# Tuning a minibinder against the ferric uptake regulation protein

The target is a bacterial ferric uptake regulation protein: MIDMQKMRMTKQRQLILEELQKVTSHPTADEIYHMVRRKMPKISLGTVYRNLEILSSCGVIWKVSVGGTQKRFDGNINPHSHVRCGSCGRVDDVHIKPEKSVNLQAQLLTDYKIIGHHVEFLGICPQCNHSGKEKMS

The starting binder is an 80-residue miniprotein: MRAFLESLGLDPEVIEYLLDDYLDVREYPELLDFPYNVVVEDEYITAIANIDLREDGTLYFEMDYEENGKSSHYTYEEPL

Here is the predicted structure of the unmutated complex.
């Protein structure tokens, strides 16, 4: 396990982190790649993946694995919850405090040592929920 | 590795991209699969490199470099 030791901050890694910190949409690696290419056009998708692995392994960003299909990345490491749109799959932040009693309740129901939990709400994002508007959907 | 890449006369920007990947391989070998592939390209150049970590701890760097239709092949190795 990689500890939170000093990390060498390359120009590539710094740009990736900066772009990720500007958004709350929790982009995929591919979306991050397109964001970063505007400033570093020679960067490859493989390089973006490598940097995201290093950043997440050192705890500077989070991999958002809730929902399970495609990895998304969150540049906000403060505790918070997420909501996933059941229609389009986008993931956004929900700033609700974790409730530790959920861990204690779960501990009574499993042989696992409970070390934490994540909350994912399921909802419909505003874009998918808009219907009947005169403008584009 | 920097001195080696600079001795090849490559575009300084390409050197920085290659070096960033190479140094990450040195610092975080346990996070990466080997052989590790690196690609740097634009409309003028293509650099495709593979970095392999041998069981004896040697890092082996191999690159195919193409610029304006001219192709070159380079190798470099050093201990991890």
């Amino acid at each position: 396990m990689i500890d939170m030791q000093k990390m060498r901050m390359t120009k590539q890694r710094q740009l990736i982190l900066e772009e990720l910190q500007k958004v709350t949409s929790h982009p995929t690696a591919d979306e991050i790649y397109h964001m970063v290419r505007r400033k570093m056009p020679k960067i490859s998708l493989g390089t973006v993946y490598r940097n995201l692995e290093i950043l997440s392994s050192c705890g500077v960003i989070w991999k958002v694995s809730v929902g399970g299909t495609q990895k998304r990345f969150d540049g906000n490491i403060n505790p918070h919850s997420h909501v996933r749109c059941g229609s389009c799959g986008r993931v956004d932040d929900v700033h609700i405090k974790p409730e530790k009693s959920v861990n204690l309740q779960a501990q009574l129901l499993t042989d696992y040592k409970i070390i934490g939990h994540h909350v994912e709400f399921l909802g419909i994002c505003p874009q998918c929920n808009h219907s009947g508007k005169e403008k584009m959907s | 590795m920097r001195a080696f890449l600079e001795s090849l006369g490559l575009d300084p920007e390409v050197i920085e991209y290659l070096l960033d990947d190479y140094l990450d391989v040195r610092e975080y070998p346990e996070l990466l699969d080997f052989p590790y592939n690196v690609v740097v390209e634009d409309e003028y150049i293509t650099a495709i490199a593979n970095i392999d970590l041998r069981e004896d701890g040697t890092l082996y760097f191999e690159m195919d470099y193409e610029e304006n239709g001219k192709s070159s092949h380079y190798t470099y190795e050093e201990p991890l």

The site on the target mixes positive charges (R8, R13, K42 and R50) with nonpolar side chains (I2, M40, I43 and I54). The binder meets it with its second helix, the loop that follows and its first strand. Every structure and binding effect here is a computed estimate that experiments would have to confirm.

Each trial makes one or more swaps in the best design so far, initially the starting binder, and is compared with that design.

## L23V

Q: Binder L23, in the second helix, rests against target R8. What's the likely effect of L23V?

A: Likely no real change in binding. Valine keeps the contact with R8 and also meets target T10, so a smaller nonpolar side chain seems adequate. The starting design stays.

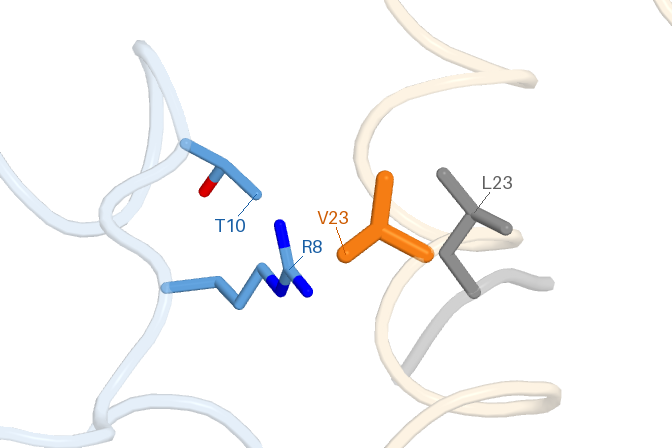
L23V beside target R8 and T10, with the old side chain in gray, the new one in orange and target residues in blue. Dashes in these pictures mark polar contacts in a single prediction; the text counts only contacts that most of the models share.

## Y17M/Y36I/V39I

Q: Binder Y17, in the second helix, lies against target M40, K42 and I43. On the first strand, Y36 touches and hydrogen-bonds to target R50, while V39 grazes target K42 and S44. Could Y17M/Y36I/V39I cost the binder some of its grip?

A: No, the predicted grip tightens, and all three swaps carry forward. M17 meets target I43, S44 and T47, I36 touches R50 without the hydrogen bond, and I39 only brushes S44. Binder D11 also gains a salt bridge to target K42, while E13 trades K42 for target K11. Flexible methionine may fit this surface more easily than a rigid ring, but no single swap can take the credit.

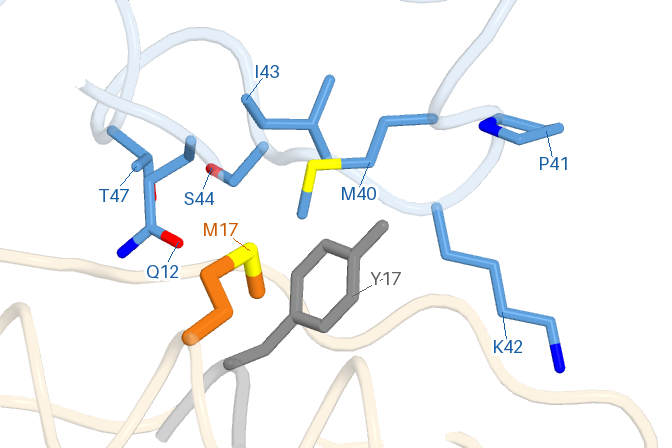
Y17M among target residues including M40, K42, I43, S44 and T47.

## E43Y

Q: Binder E43 sits in a loop, in glancing contact with target K42. Is E43Y predicted to improve on the best design so far?

A: No, the two are predicted to be roughly equal. Tyrosine finds no lasting contact with the target, and the glutamate probably contributed little. The swap is dropped.

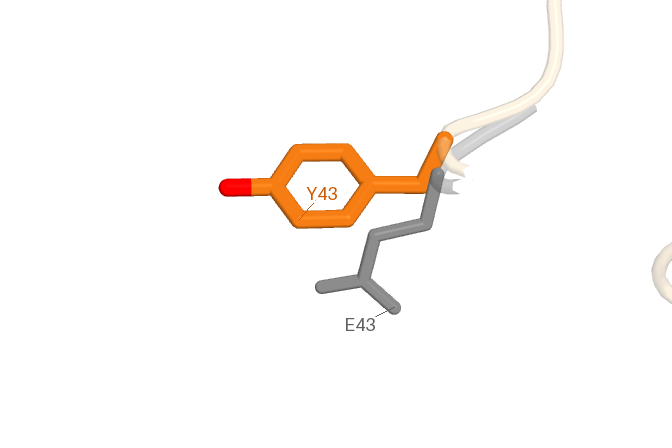
E43Y, with no target residue near enough to be drawn.

## D11L/D21G/E41N

Q: Three binder acids form salt bridges: loop residue D11 with target K42, helix residue D21 with target R50, and strand residue E41 with target R37. D21 also hydrogen-bonds to target T47. Should D11L/D21G/E41N be considered a gain-of-binding variant?

A: No, predicted binding falls sharply, and the variant cannot be placed reliably on the target. Removing three charges that pair with basic residues is a plausible cause, and glycine may also destabilize the helix. The blame cannot be divided, and none of the swaps is kept.

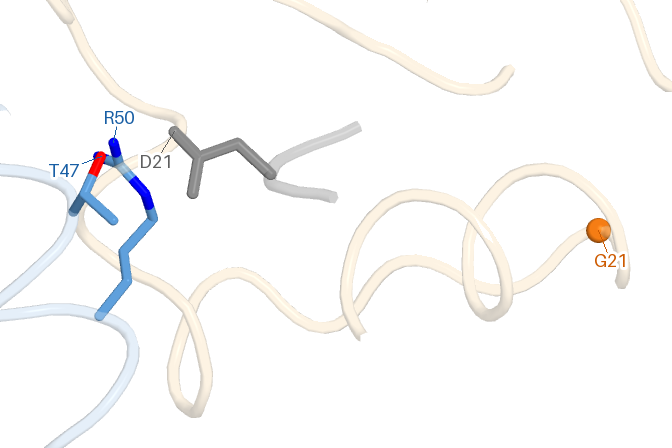
D21G near target T47 and R50, with the variant laid onto the earlier design's pose.

## D20N

Q: Binder D20, in the second helix, forms a salt bridge with target R8, touches T10 and hydrogen-bonds to Q12. What's the likely effect of D20N?

A: Likely about the same binding. Asparagine loses Q12 but stays against T10 and hydrogen-bonds to R8, which may make up for the missing charge. D20 stays.

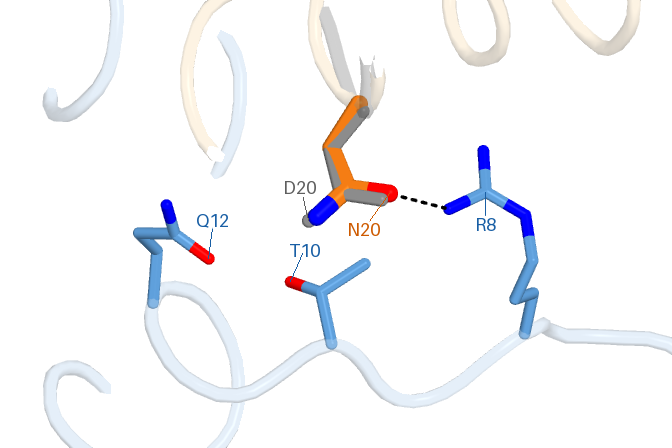
D20N with target R8, T10 and Q12.

## L31A

Q: Binder L31, in the loop after the second helix, leans on target I54 and S57. Could L31A weaken the binder's hold?

A: No, the modelled hold stays much as before. Alanine gives up S57 but still touches I54, and neighboring binder L32 now reaches I54 too, perhaps offsetting the lost bulk. L31 stays.

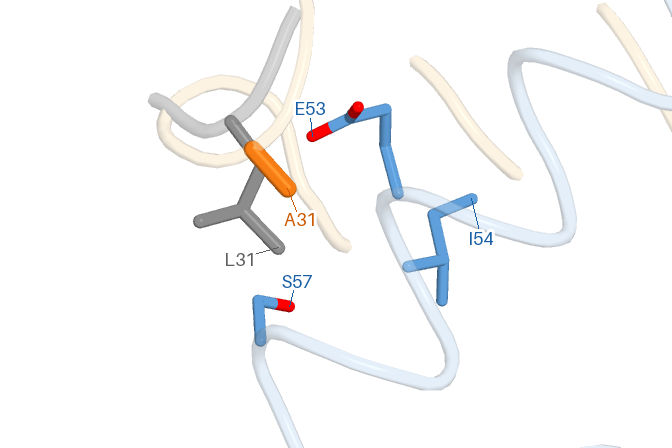
L31A next to target E53, I54 and S57.

## N37Q

Q: Binder N37, on the first strand, only skims target R50. Is N37Q expected to beat the best design so far?

A: No, it is predicted to be about level. The longer amide brushes target G46 and R50, apparently too lightly to matter. The swap is not kept.

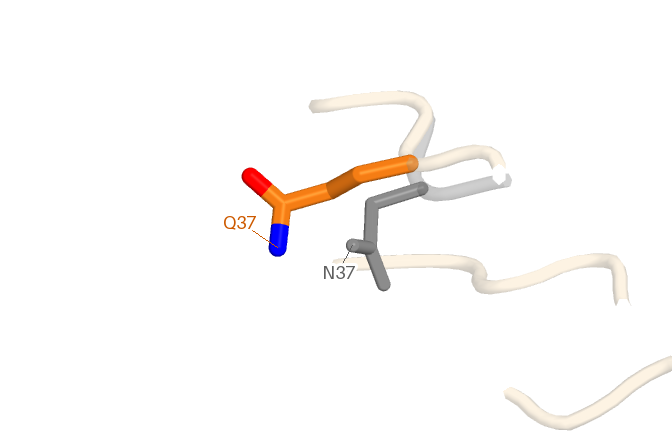
N37Q, with no target residue within drawing range.

## D21E/E41A

Q: Binder D21 hydrogen-bonds to target T47 and pairs with target R50, while E41 pairs with target R37. Does D21E/E41A count as a gain-of-binding variant?

A: Yes, it gains predicted binding, and both swaps carry forward. E21 keeps the same partners, while A41 has no steady contact with the target. Binder Y28 picks up target C58, and M17 shifts from target S44 and T47 toward M40 and K42.

Glutamate is longer than aspartate and generally more comfortable in a helix, so it may make the same bonds with less strain. The swaps arrive together, leaving that unproven, but the salt bridge to R37 is evidently dispensable here.

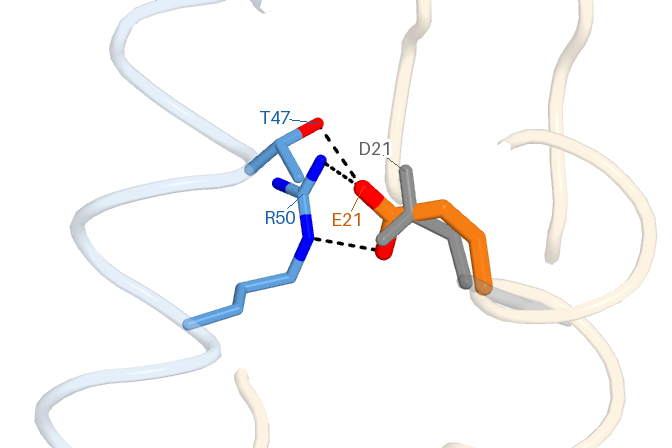
D21E facing target T47 and R50.

## V14D/I36W/V38Y

Q: Binder V14, in the second helix, sits against target K42. On the first strand, I36 contacts target R50 and V38 grazes it. What's the likely effect of V14D/I36W/V38Y?

A: Likely a large loss in binding, so all three are discarded. D14 gains a salt bridge to K42, but W36 hardly reaches R50 and Y38 makes no lasting target contact. Binder M17 also loses target M40 and K42, and E13 loses M40. The new charge pair may not repay the lost packing, or the bulky rings may fit poorly.

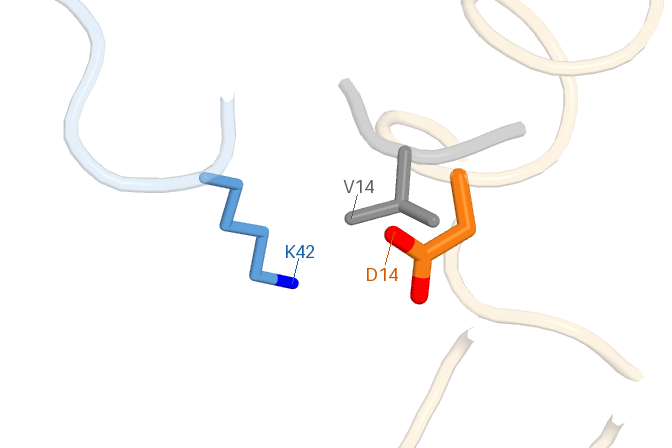
V14D beside target K42.

## Y28T

Q: Binder Y28, in the loop after the second helix, lies against target I54 and C58. Could Y28T cost the binder some grip?

A: Yes, the predicted grip loosens greatly. The binder shifts on the target, with T28 touching target I2 and hydrogen-bonding to R50. Further away, binder D11 and V14 lose their links to target K42. The large ring probably holds the whole binder in position by covering the I54 patch, a job the new hydrogen bonds cannot replace. Y28 stays.

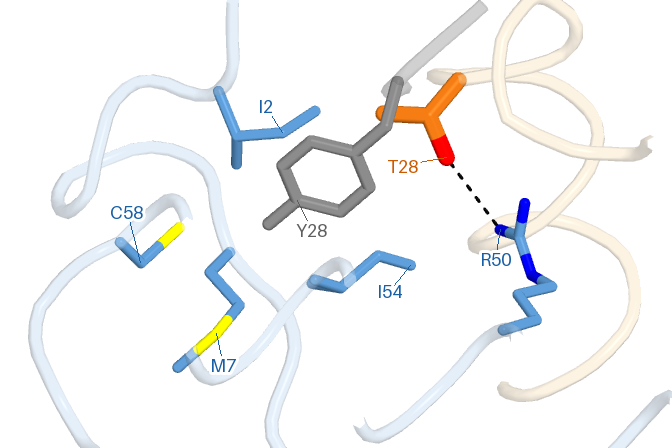
Y28T with target I2, M7, R50, I54 and C58.

## E21D/Y28R/H73E

Q: Binder E21 bonds with target T47 and R50, and Y28 covers target I54 and C58. H73, on the fourth strand, has no steady target contact. Is E21D/Y28R/H73E predicted to be an improvement?

A: No, it is a big predicted step backward, with no trustworthy bound structure. Y28R is a natural suspect, since it puts a positive charge on a nonpolar patch near target arginines. Aspartate at 21 was workable in earlier designs, though the effects cannot be separated here. Nothing carries forward.

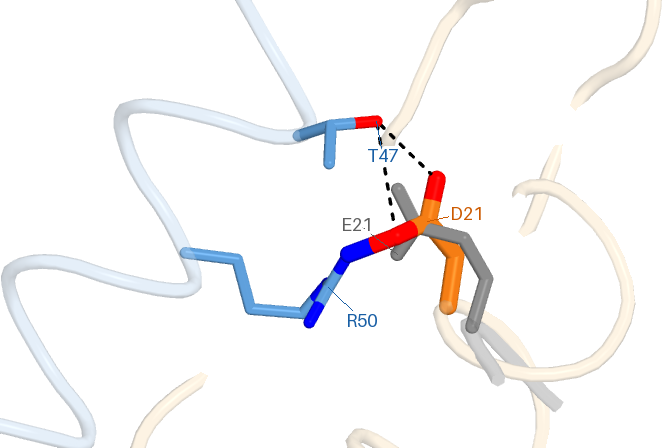
E21D near target T47 and R50.

## D24N

Q: Binder D24, in the second helix, forms salt bridges with target R8 and R13 and touches I54. Should D24N be expected to gain binding?

A: No, it loses predicted binding and is dropped. Asparagine still touches I54 and hydrogen-bonds to target R13 and N51, but both salt bridges go, as does the one between binder D20 and target R8. The same swap was tolerated at 20, so charge seems to matter more at 24, where one acid serves two arginines.

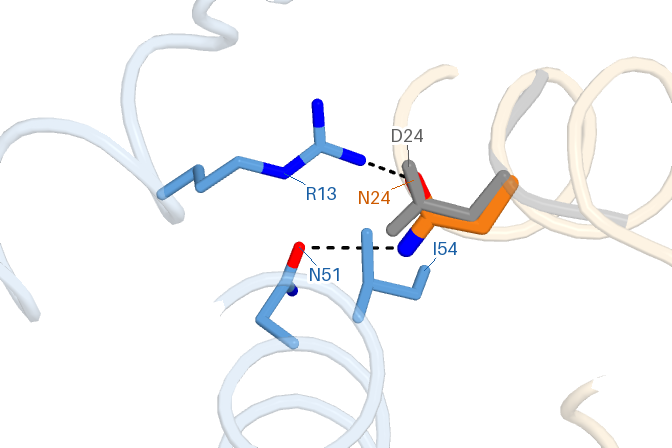
D24N with target R13, N51 and I54, showing the old binder laid onto the new pose.

## L31E

Q: Binder L31 rests on target I54 and S57. What's the likely effect of L31E?

A: Likely a severe loss in binding, with no dependable placement on the target. Alanine was tolerated here, so losing leucine's bulk is an unlikely explanation. More probably, a carboxylate is costly against nonpolar I54 and close to the target's own acidic E53. L31 stays.

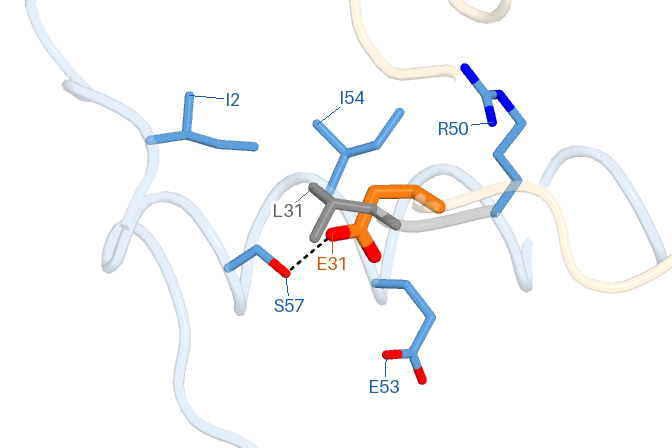
L31E among target I2, R50, E53, I54 and S57.

## D20Y/E21D/A41M

Q: Binder D20 contacts target R8, T10 and Q12, E21 bonds with target T47 and R50, and A41 has no steady partner. Could D20Y/E21D/A41M loosen the binder's grip?

A: Yes, the predicted grip is far weaker, and no convincing complex emerges. Tyrosine may crowd a polar spot that accepts aspartate or asparagine, and shortening residue 21 may add to the trouble. Without contacts to inspect, both ideas are guesses. All three swaps are set aside.

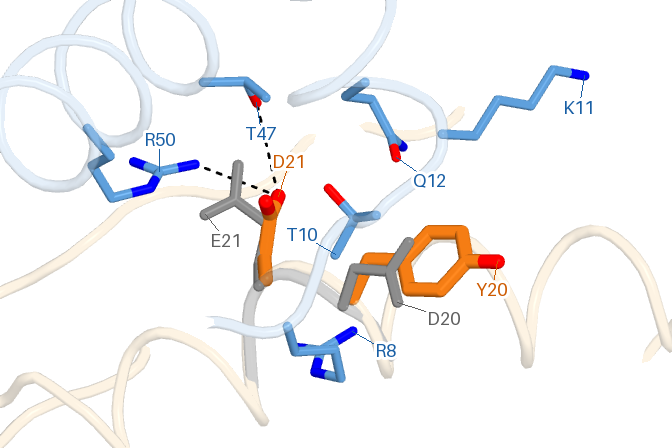
D20Y and E21D near target R8, T10, K11, Q12, T47 and R50.

## D20S/Y28A

Q: Binder D20 pairs with target R8 and touches T10 and Q12, while Y28 lies on target I54 and C58. Is D20S/Y28A predicted to outdo the best design so far?

A: No, it is predicted to be much worse, and neither swap is kept. S20 retains only T10, A28 loses steady contact with the target, and binder L31 comes away from I54. This echoes Y28T and again suggests that the ring matters, although serine's lost polar bonds may contribute.

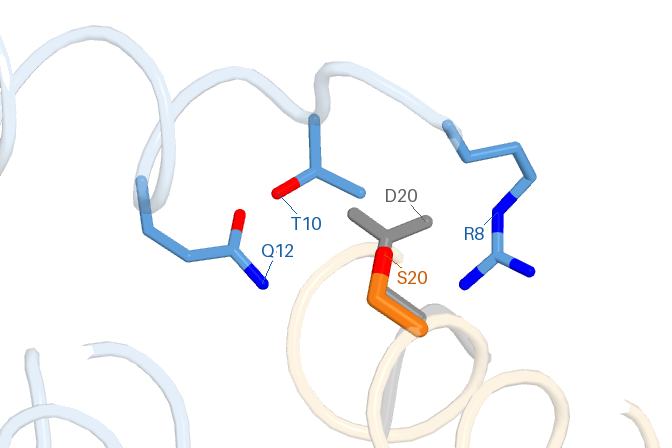
D20S beside target R8, T10 and Q12.

## L32F

Q: Binder L32, in the loop after the second helix, touches target R50 and I54. Should L32F be considered a gain-of-binding variant?

A: Yes, predicted binding improves, and the swap is kept. Phenylalanine has the same two partners, so the contacts alone don't explain the gain. Its broad ring may cover I54 more fully or lie favorably against the arginine's flat, charged end.

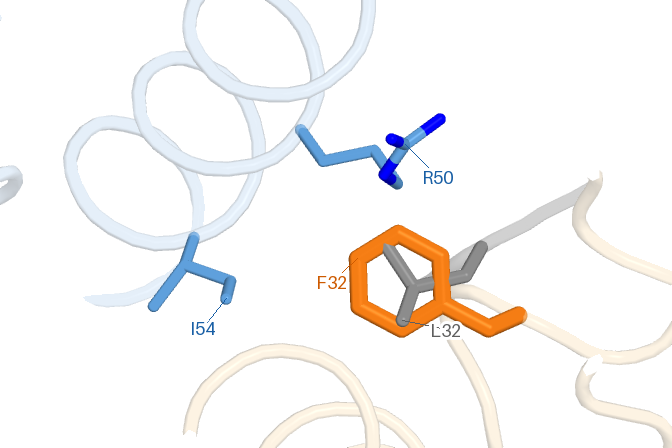
L32F against target R50 and I54.

## The final design

The best design overall carries Y17M/D21E/L32F/Y36I/V39I/E41A. It is predicted to bind far better than the starting binder, with a confidently modelled interface.

Its sequence is: MRAFLESLGLDPEVIEMLLDEYLDVREYPELFDFPINVIVADEYITAIANIDLREDGTLYFEMDYEENGKSSHYTYEEPL

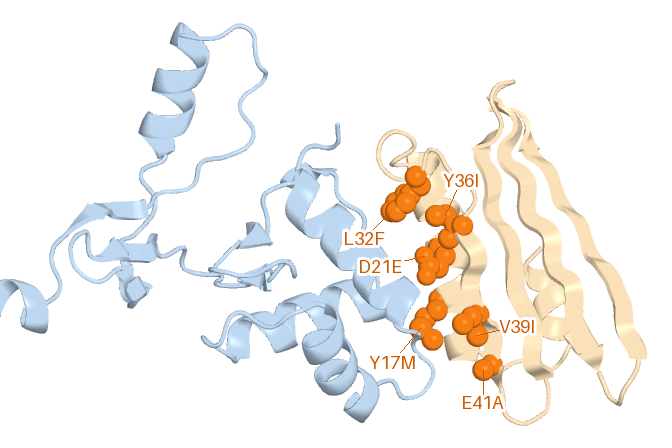
The whole final complex, with the target in pale blue, the binder in pale orange and the side chains that differ from the start as orange spheres.

## What this target wants from a binder

The predictions favor acids facing the target's arginines. Binder D24 bridges R8 and R13, and E21 links T47 and R50. Position 20 accepts either aspartate or asparagine. In the final model, binder E27 also pairs with target R8, and D11 and D42 with target K42.

Around target I54, they favor a nonpolar cluster: tyrosine at binder position 28, phenylalanine at 32, and leucine or alanine at 31. Binder V14 and M17 cover the stretch from target M40 to I43, and I36 rests on target R50, though these three were only tested in combination. Binder positions 23, 37 and 43 each tolerate the one swap tried.

The changes they disfavor most clearly are removing the ring at 28, placing an acid at 31 and neutralizing 24. Stripping several acids at once also fares badly, and a new salt bridge or hydrogen bond is no assurance of a predicted gain when packing is lost along the way.